Researcher: The surface this antibody Fv covers takes in both ends of the target chain and the acidic helical stretches beside them. The target is a carrier domain-containing protein from Actinomycetes, possibly just one domain of it.

Target: MTAPALDDWLAEKIAGYLSVTPESVDRDRSLADYGLDSVYAVTLCGEIEDEFGLVVEPTLAWDHPTVNAMSDHLETLLGSGV

Starting Fv: VH: QVQLQESGPGLVKPSETLSLTCTVSGGSIINGNYSWGWIRQPPGKGLEWIGSIARLGYTYYNPSLKSRVTISVDTSKNQFSLKMNSMTAADTAVYYCARIDVLSSPDDPGRPFAVLLYWGQGTLVTVSS VL: QSALTQPPSVSGAPGQRVAISCTGSSANIGSGGGVHWYQQLPRTAPKLLIYGNNNRLSGVPDRFSGSQSGTSASLVITGLQPEDEADYFCQSRDRSLRAAVFGTGTKVTVL

The predicted pose of the binder on its target:
Amino acid sequence: MTAPALDDWLAEKIAGYLSVTPESVDRDRSLADYGLDSVYAVTLCGEIEDEFGLVVEPTLAWDHPTVNAMSDHLETLLGSGV
Amino acid sequence: QVQLQESGPGLVKPSETLSLTCTVSGGSIINGNYSWGWIRQPPGKGLEWIGSIARLGYTYYNPSLKSRVTISVDTSKNQFSLKMNSMTAADTAVYYCARIDVLSSPDDPGRPFAVLLYWGQGTLVTVSS
Amino acid sequence: QSALTQPPSVSGAPGQRVAISCTGSSANIGSGGGVHWYQQLPRTAPKLLIYGNNNRLSGVPDRFSGSQSGTSASLVITGLQPEDEADYFCQSRDRSLRAAVFGTGTKVTVL
């Protein structure tokens, strides 16, 4: 089972929500600045749990407010962030 | 108290495959949020991360070794294993297995760190004809 | 493989202070994932001392302390004791490689 590219996966999810290309997502820009609403933030936690088997706090997008910050946190929880 | 012990051949011929097993005691591989790693150290030299296997079977490999490394788990024996193909003299090293724990910062509980917390005692593997 | 740079050796008399530097890049130490420090006594496995820059594990004496700034980290040992004579390795995750990277190692000698 290959390791997931979490930053790419997250950028694709965010791009889909915003109806833009993944390449146009600034991975260091605050998700709140993109207008990510709280309903999608919670939905994203569910998608992460379904895809990666991780139990994440519902505050994930506020605690780790960029694609890169969230990716680093999830990689740590998967044990890849050694 | 969890303990890790490496086992396998101490001598491998060039071009052959190394196969090492780490036996975990005092804890179960399938319980908890642990990952399991392999690290090596050439004699008198530094440490090199080889790779790890995380929960749900995700594997992570050092890019410099990725093409020749496989890490797997045998839950029925409470073991995880390393296979490394195409061994050369440069692969002579002490090989360690380790448990990777996720520890929180006391000052910031939302900032966890993945660390190599418990190590086996290591096993020397020599690659020689 | 990429490695973090450490001095090959440092030394001090009992009771003195030594510092071990660990220099990396924006892809590893500078990415904010934390710097971890391992002690390796002769012919033994490494042992984690400090994780996440400055968090001591339980049982590690408070004479050991760590810090990180920019792309560098430091381990400081105060009140140096004979039993501190060992090799010390820093370690960070490298975001570009998606891999753990270790420092080159520092031998601490107690005079």

Modeller: Structures and outcomes here are all computed, not measured, with each effect drawn from a comparison of predicted interfaces. H: and L: mark the binder's heavy and light chains, target residues have no prefix, and numbering is sequential along each chain. The parent is the best design so far.

Researcher: The first candidate is H:S52R+H:T59Q+H:F113L+H:L116V. H:S52 grazes G79, H:T59 hydrogen-bonds to the M1 backbone, H:F113 brushes T76, and H:L116 rests against V82. Is it predicted to improve on the parent?

Modeller: No, it is a step backward. It has no reliable pose, so contacts cannot show which mutation is responsible.

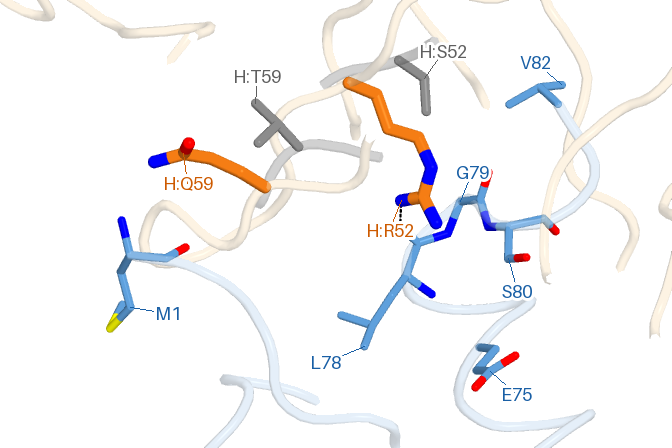
H:S52R+H:T59Q near M1, E75, L78, G79, S80 and V82, with old side chains gray, new ones orange and target residues blue. These views use one predicted model apiece and draw its polar contacts as dashes; some don't hold up in repeat predictions, and the text doesn't count them.

Researcher: H:G110, in CDR-H3, skims H64 and H73. Does H:G110D tend to improve or spoil predicted binding?

Modeller: It seems to do neither, so the parent stays. The aspartate sits near the similarly charged D63, apparently at little cost.

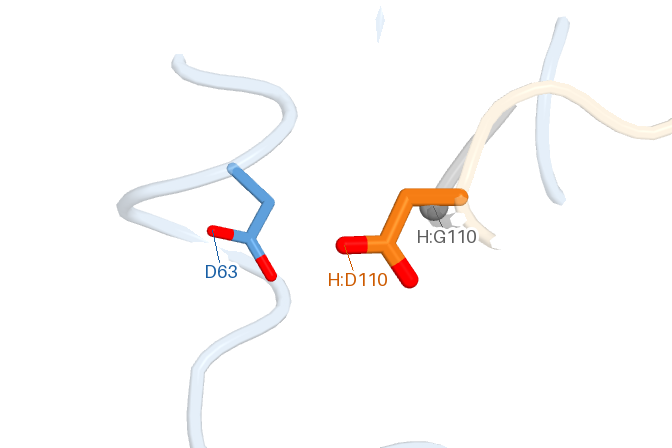
H:G110D with target D63.

Researcher: Quick check on H:S52R alone, at the CDR-H2 serine grazing G79: gain, loss or wash?

Modeller: A large predicted loss. No dependable pose emerges, but arginine may be too bulky to fit beside the target's C-terminal tail.

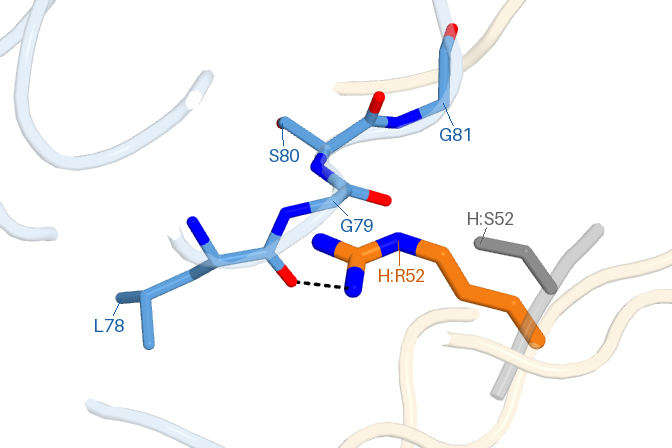
H:S52R with target L78, G79, S80 and G81.

Researcher: H:F113, in CDR-H3, only brushes T76. After H:F113N, how well does the Fv bind?

Modeller: Less well than before, the prediction suggests, and its placement is uncertain. With so little target contact to lose, the short polar side chain may instead unsettle the loop.

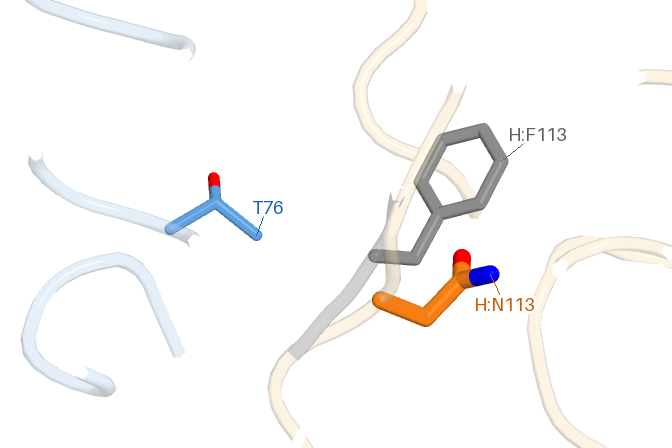
H:F113N with target T76.

Researcher: L:A100, in CDR-L3, sits against V82, the target's last residue. Is L:A100Y a predicted improvement?

Modeller: No, a long step backward, without a trustworthy pose. The space around V82 probably accommodates a methyl group but not a tyrosine ring.

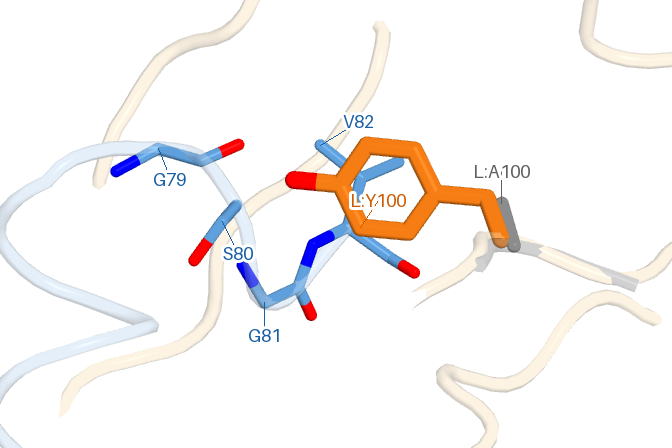
L:A100Y laid onto the parent's pose, with target G79, S80, G81 and V82.

Researcher: Back at H:F113 and its faint contact with T76, does H:F113R tend to help or harm modelled binding?

Modeller: Seemingly neither, and it is not kept. Arginine also just brushes T76, while H:S35 picks up G79 and H:V102 picks up T76. Perhaps its long nonpolar stem supports the loop as asparagine cannot.

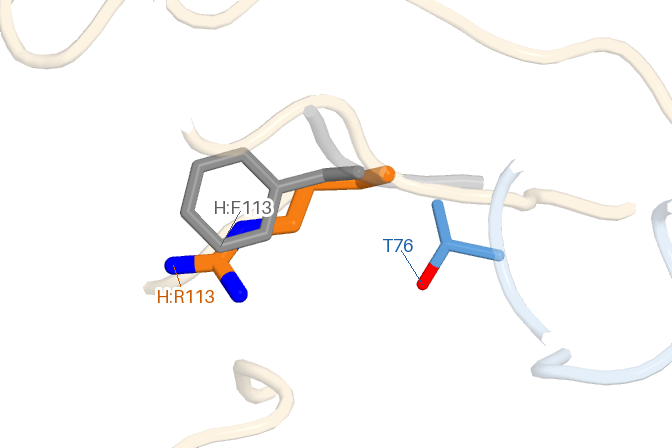
H:F113R with target T76.

Researcher: Next is H:L56Y+H:L116A+L:S31R+L:R95Y. H:L56 lightly meets M1, F52 and G53, H:L116 rests on V82, L:S31 has no stable contact, and L:R95 forms a salt bridge with D72. Gain, loss or wash?

Modeller: A heavy predicted loss, with no reliable pose. Giving up a salt bridge and trimming the packing around V82 are plausible causes, though neither is isolated.

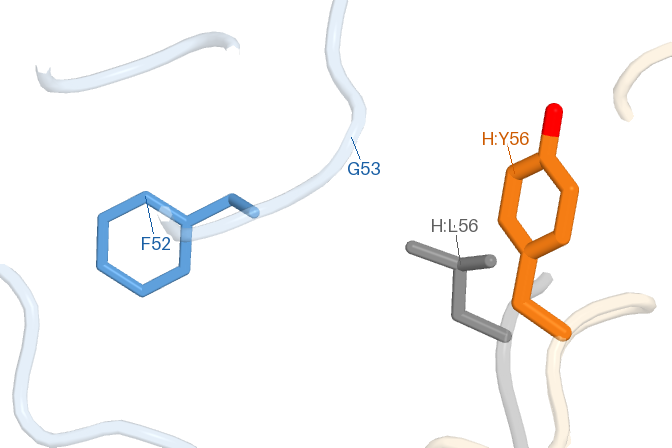
H:L56Y laid onto the parent's pose, with target F52 and G53.

Researcher: Consider H:L56N+H:P112L+L:G33R+L:N54S. H:L56 has those same light contacts, H:P112 lies against H73 and T76, and neither light-chain residue steadily touches the target. How well does this candidate bind?

Modeller: Probably better, by the prediction, and it becomes the parent. In CDR-L1, L:R33 forms salt bridges with D72 and E75 and hydrogen-bonds to the D72 backbone. H:N56 packs against F52 and hydrogen-bonds to its backbone. H:L112 only skims the helix, and L:S54 still has no steady contact. Elsewhere, H:V102 and H:A114 gain T76 and L:R93 gains V82, while H:L116 loses V82 and L:R98 loses its bridge to E75. The new polar pairings plausibly help, but no single mutation can take the credit.

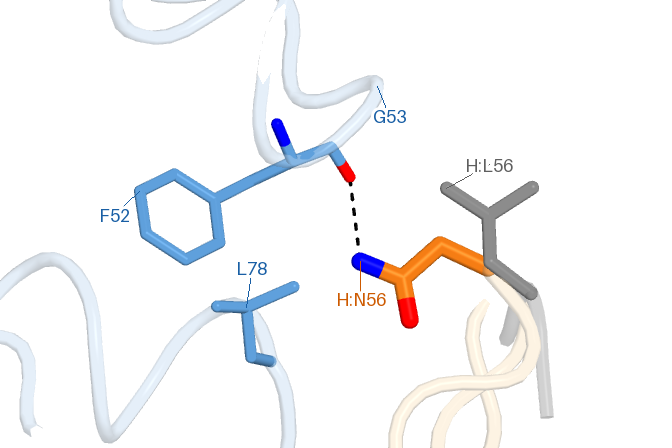
H:L56N with target F52, G53 and L78.

Researcher: H:R55, in CDR-H2, bonds to the G53 backbone in the starting design but has no steady contact in this parent. Is H:R55Q predicted to be an improvement?

Modeller: Yes, an improvement, and it is carried forward. Glutamine has no steady contact either, although H:Y58 now reaches T2. The contacts leave the gain largely unexplained.

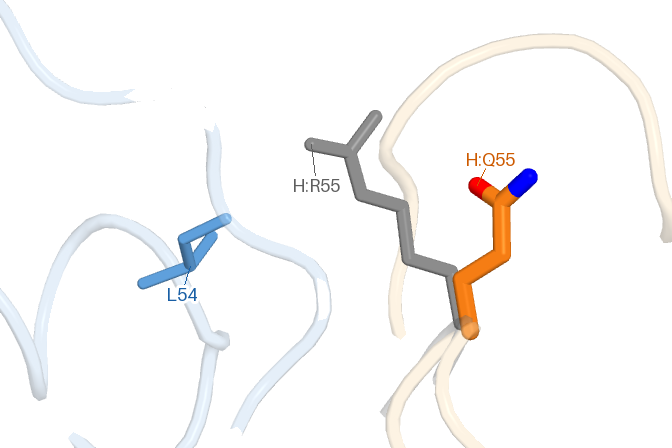
H:R55Q with target L54.

Researcher: Now H:Y60L+H:V102A+L:S92R+L:R93T. H:Y60 lies against A3 and S80, H:V102 meets T76, and L:S92 grazes V82. L:R93 forms a salt bridge with E75, bonds to the S80 backbone and packs against G81 and V82. Does the set tend to improve or spoil predicted binding?

Modeller: It tends to spoil it badly. The pose shifts, H:L60 loses A3, and L:T93 bonds to the G81 and V82 backbone but cannot pair with E75. H:A102 and L:R92 keep their predecessors' contacts. The lost charge pair and reduced packing may both contribute.

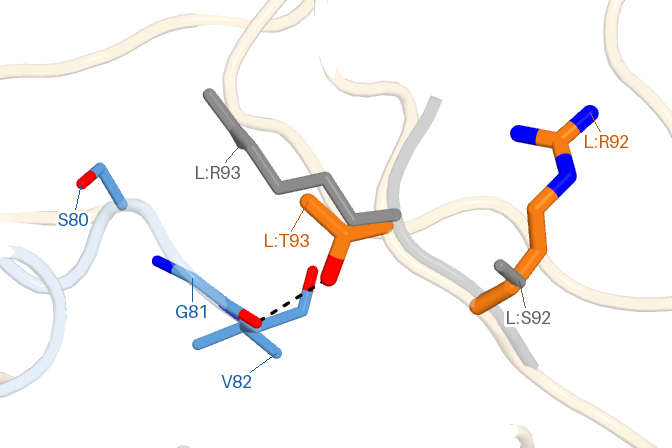
L:R93T+L:S92R, with the parent laid onto the new pose, near target S80, G81 and V82.

Researcher: H:L112, in CDR-H3, skims H73, T76 and L77. Is H:L112F a gain, loss or wash?

Modeller: A predicted wash, so leucine stays. The ring settles against H73 and L77, and small contacts appear elsewhere, yet this extra packing seems to buy nothing.

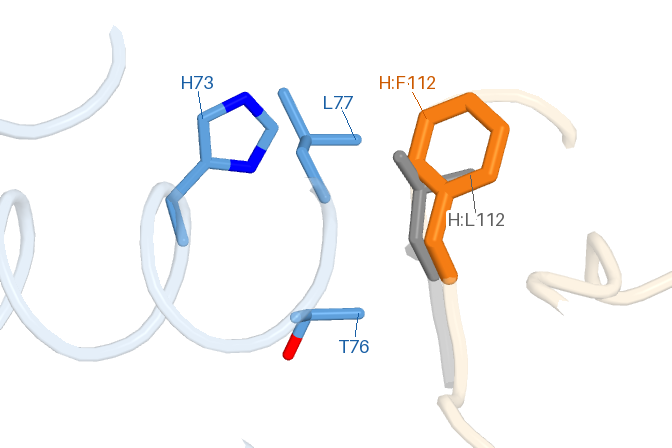
H:L112F with target H73, T76 and L77.

Researcher: H:Y60F removes the hydroxyl from the CDR-H2 ring lying against A3 and S80. How well does the Fv bind afterward?

Modeller: It is expected to bind better, and this is the new parent. The ring keeps both contacts and adds L78, which H:A54 now meets too. Without the polar hydroxyl, it probably sits more comfortably against that leucine.

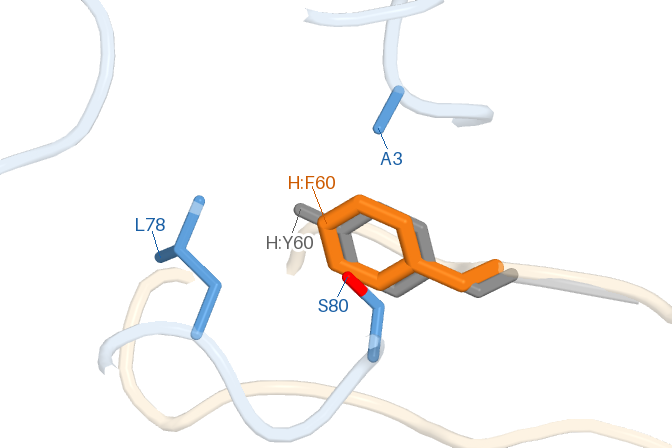
H:Y60F with target A3, L78 and S80.

Researcher: H:A114, in CDR-H3, nestles against T76, G79 and V82. Is H:A114L predicted to beat the parent?

Modeller: No, it is a major step backward. Leucine keeps those contacts and adds G81, but among other rearrangements, H:A54 loses L78 and H:I100 loses G79. The extra bulk likely disturbs an already snug fit.

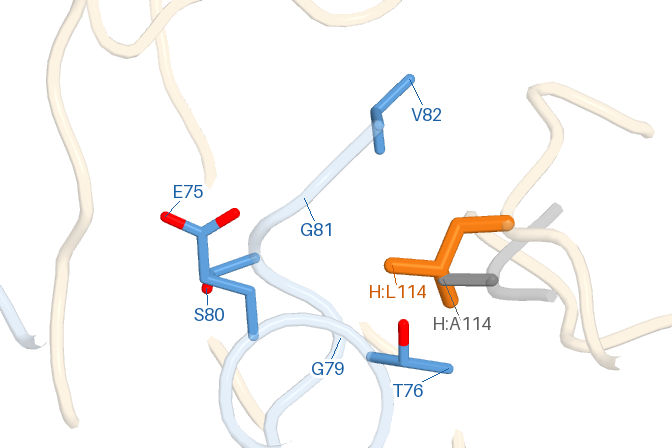
H:A114L with target E75, T76 and G79 through V82.

Researcher: Take H:I100F+H:V115I+L:S92F+L:R93K. H:I100 packs against G79 and V82, H:V115 and L:S92 graze V82, and L:R93 holds E75 and S80 through V82. Does this tend to help or harm computed binding?

Modeller: It tends to harm it severely, leaving no dependable pose. Larger side chains may crowd the tail, and lysine may not reproduce arginine's bonds, but these effects cannot be separated.

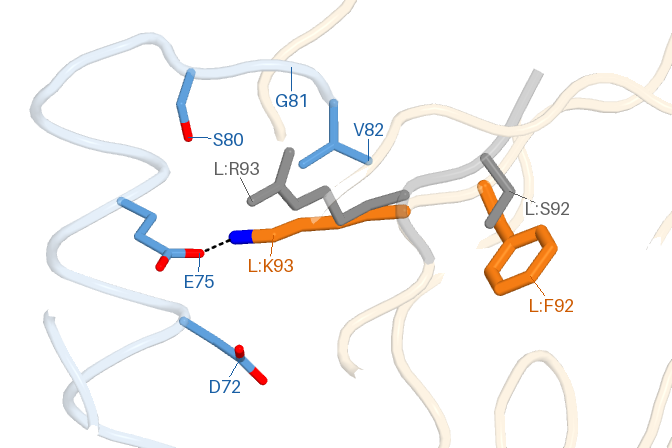
L:R93K+L:S92F with target D72, E75, S80, G81 and V82.

Researcher: And H:F113L alone, where phenylalanine still brushes T76: gain, loss or wash?

Modeller: A wash in the prediction, so the parent stands. Leucine touches T76 just as lightly, consistent with a position that needs some nonpolar bulk but no ring.

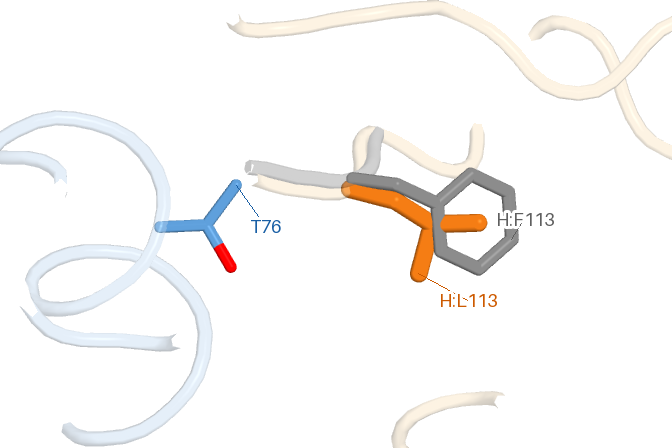
H:F113L with target T76.

Researcher: Which design comes out best overall?

Modeller: The one carrying H:R55Q+H:L56N+H:Y60F+H:P112L+L:G33R+L:N54S. It is predicted to be far better than the start, with a confidently modelled interface.

Final Fv: VH: QVQLQESGPGLVKPSETLSLTCTVSGGSIINGNYSWGWIRQPPGKGLEWIGSIAQNGYTFYNPSLKSRVTISVDTSKNQFSLKMNSMTAADTAVYYCARIDVLSSPDDPGRLFAVLLYWGQGTLVTVSS VL: QSALTQPPSVSGAPGQRVAISCTGSSANIGSGRGVHWYQQLPRTAPKLLIYGNSNRLSGVPDRFSGSQSGTSASLVITGLQPEDEADYFCQSRDRSLRAAVFGTGTKVTVL

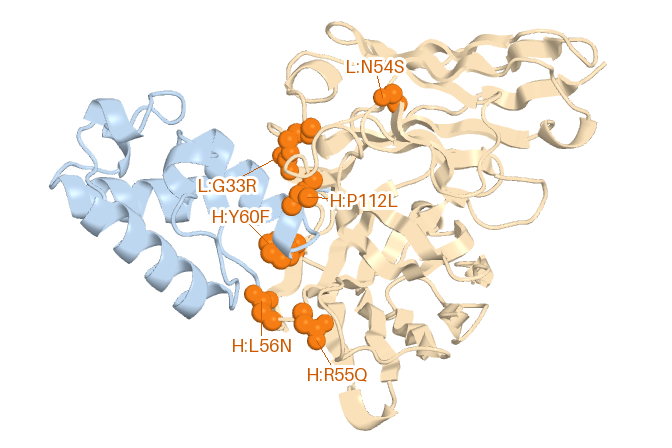
The final complex, with the target pale blue, the binder pale orange and side chains that differ from the start as orange spheres.

Researcher: What does this target want from a binder?

Modeller: The predictions favor arginines facing its acidic helices: L:R33, L:R93 and L:R95 around D72 and E75, and L:R98 by D7 and D8. They favor a snug nonpolar pocket for V82, lined by H:W49, H:I100, H:A114, H:L116 and L:A100, and hydrogen bonds to the target backbone from H:S35, H:N56, H:T59 and L:Q91. In CDR-H2, H:Y58 covers the N-terminus, H:F60 is preferred to tyrosine beside L78, and H:Q55 to arginine.

They disfavor asparagine at H:F113 and the combinations that replace L:R93 or L:R95. Above all, they favor keeping H:S52, H:A114 and L:A100 small, probably because the target's tail needs the room.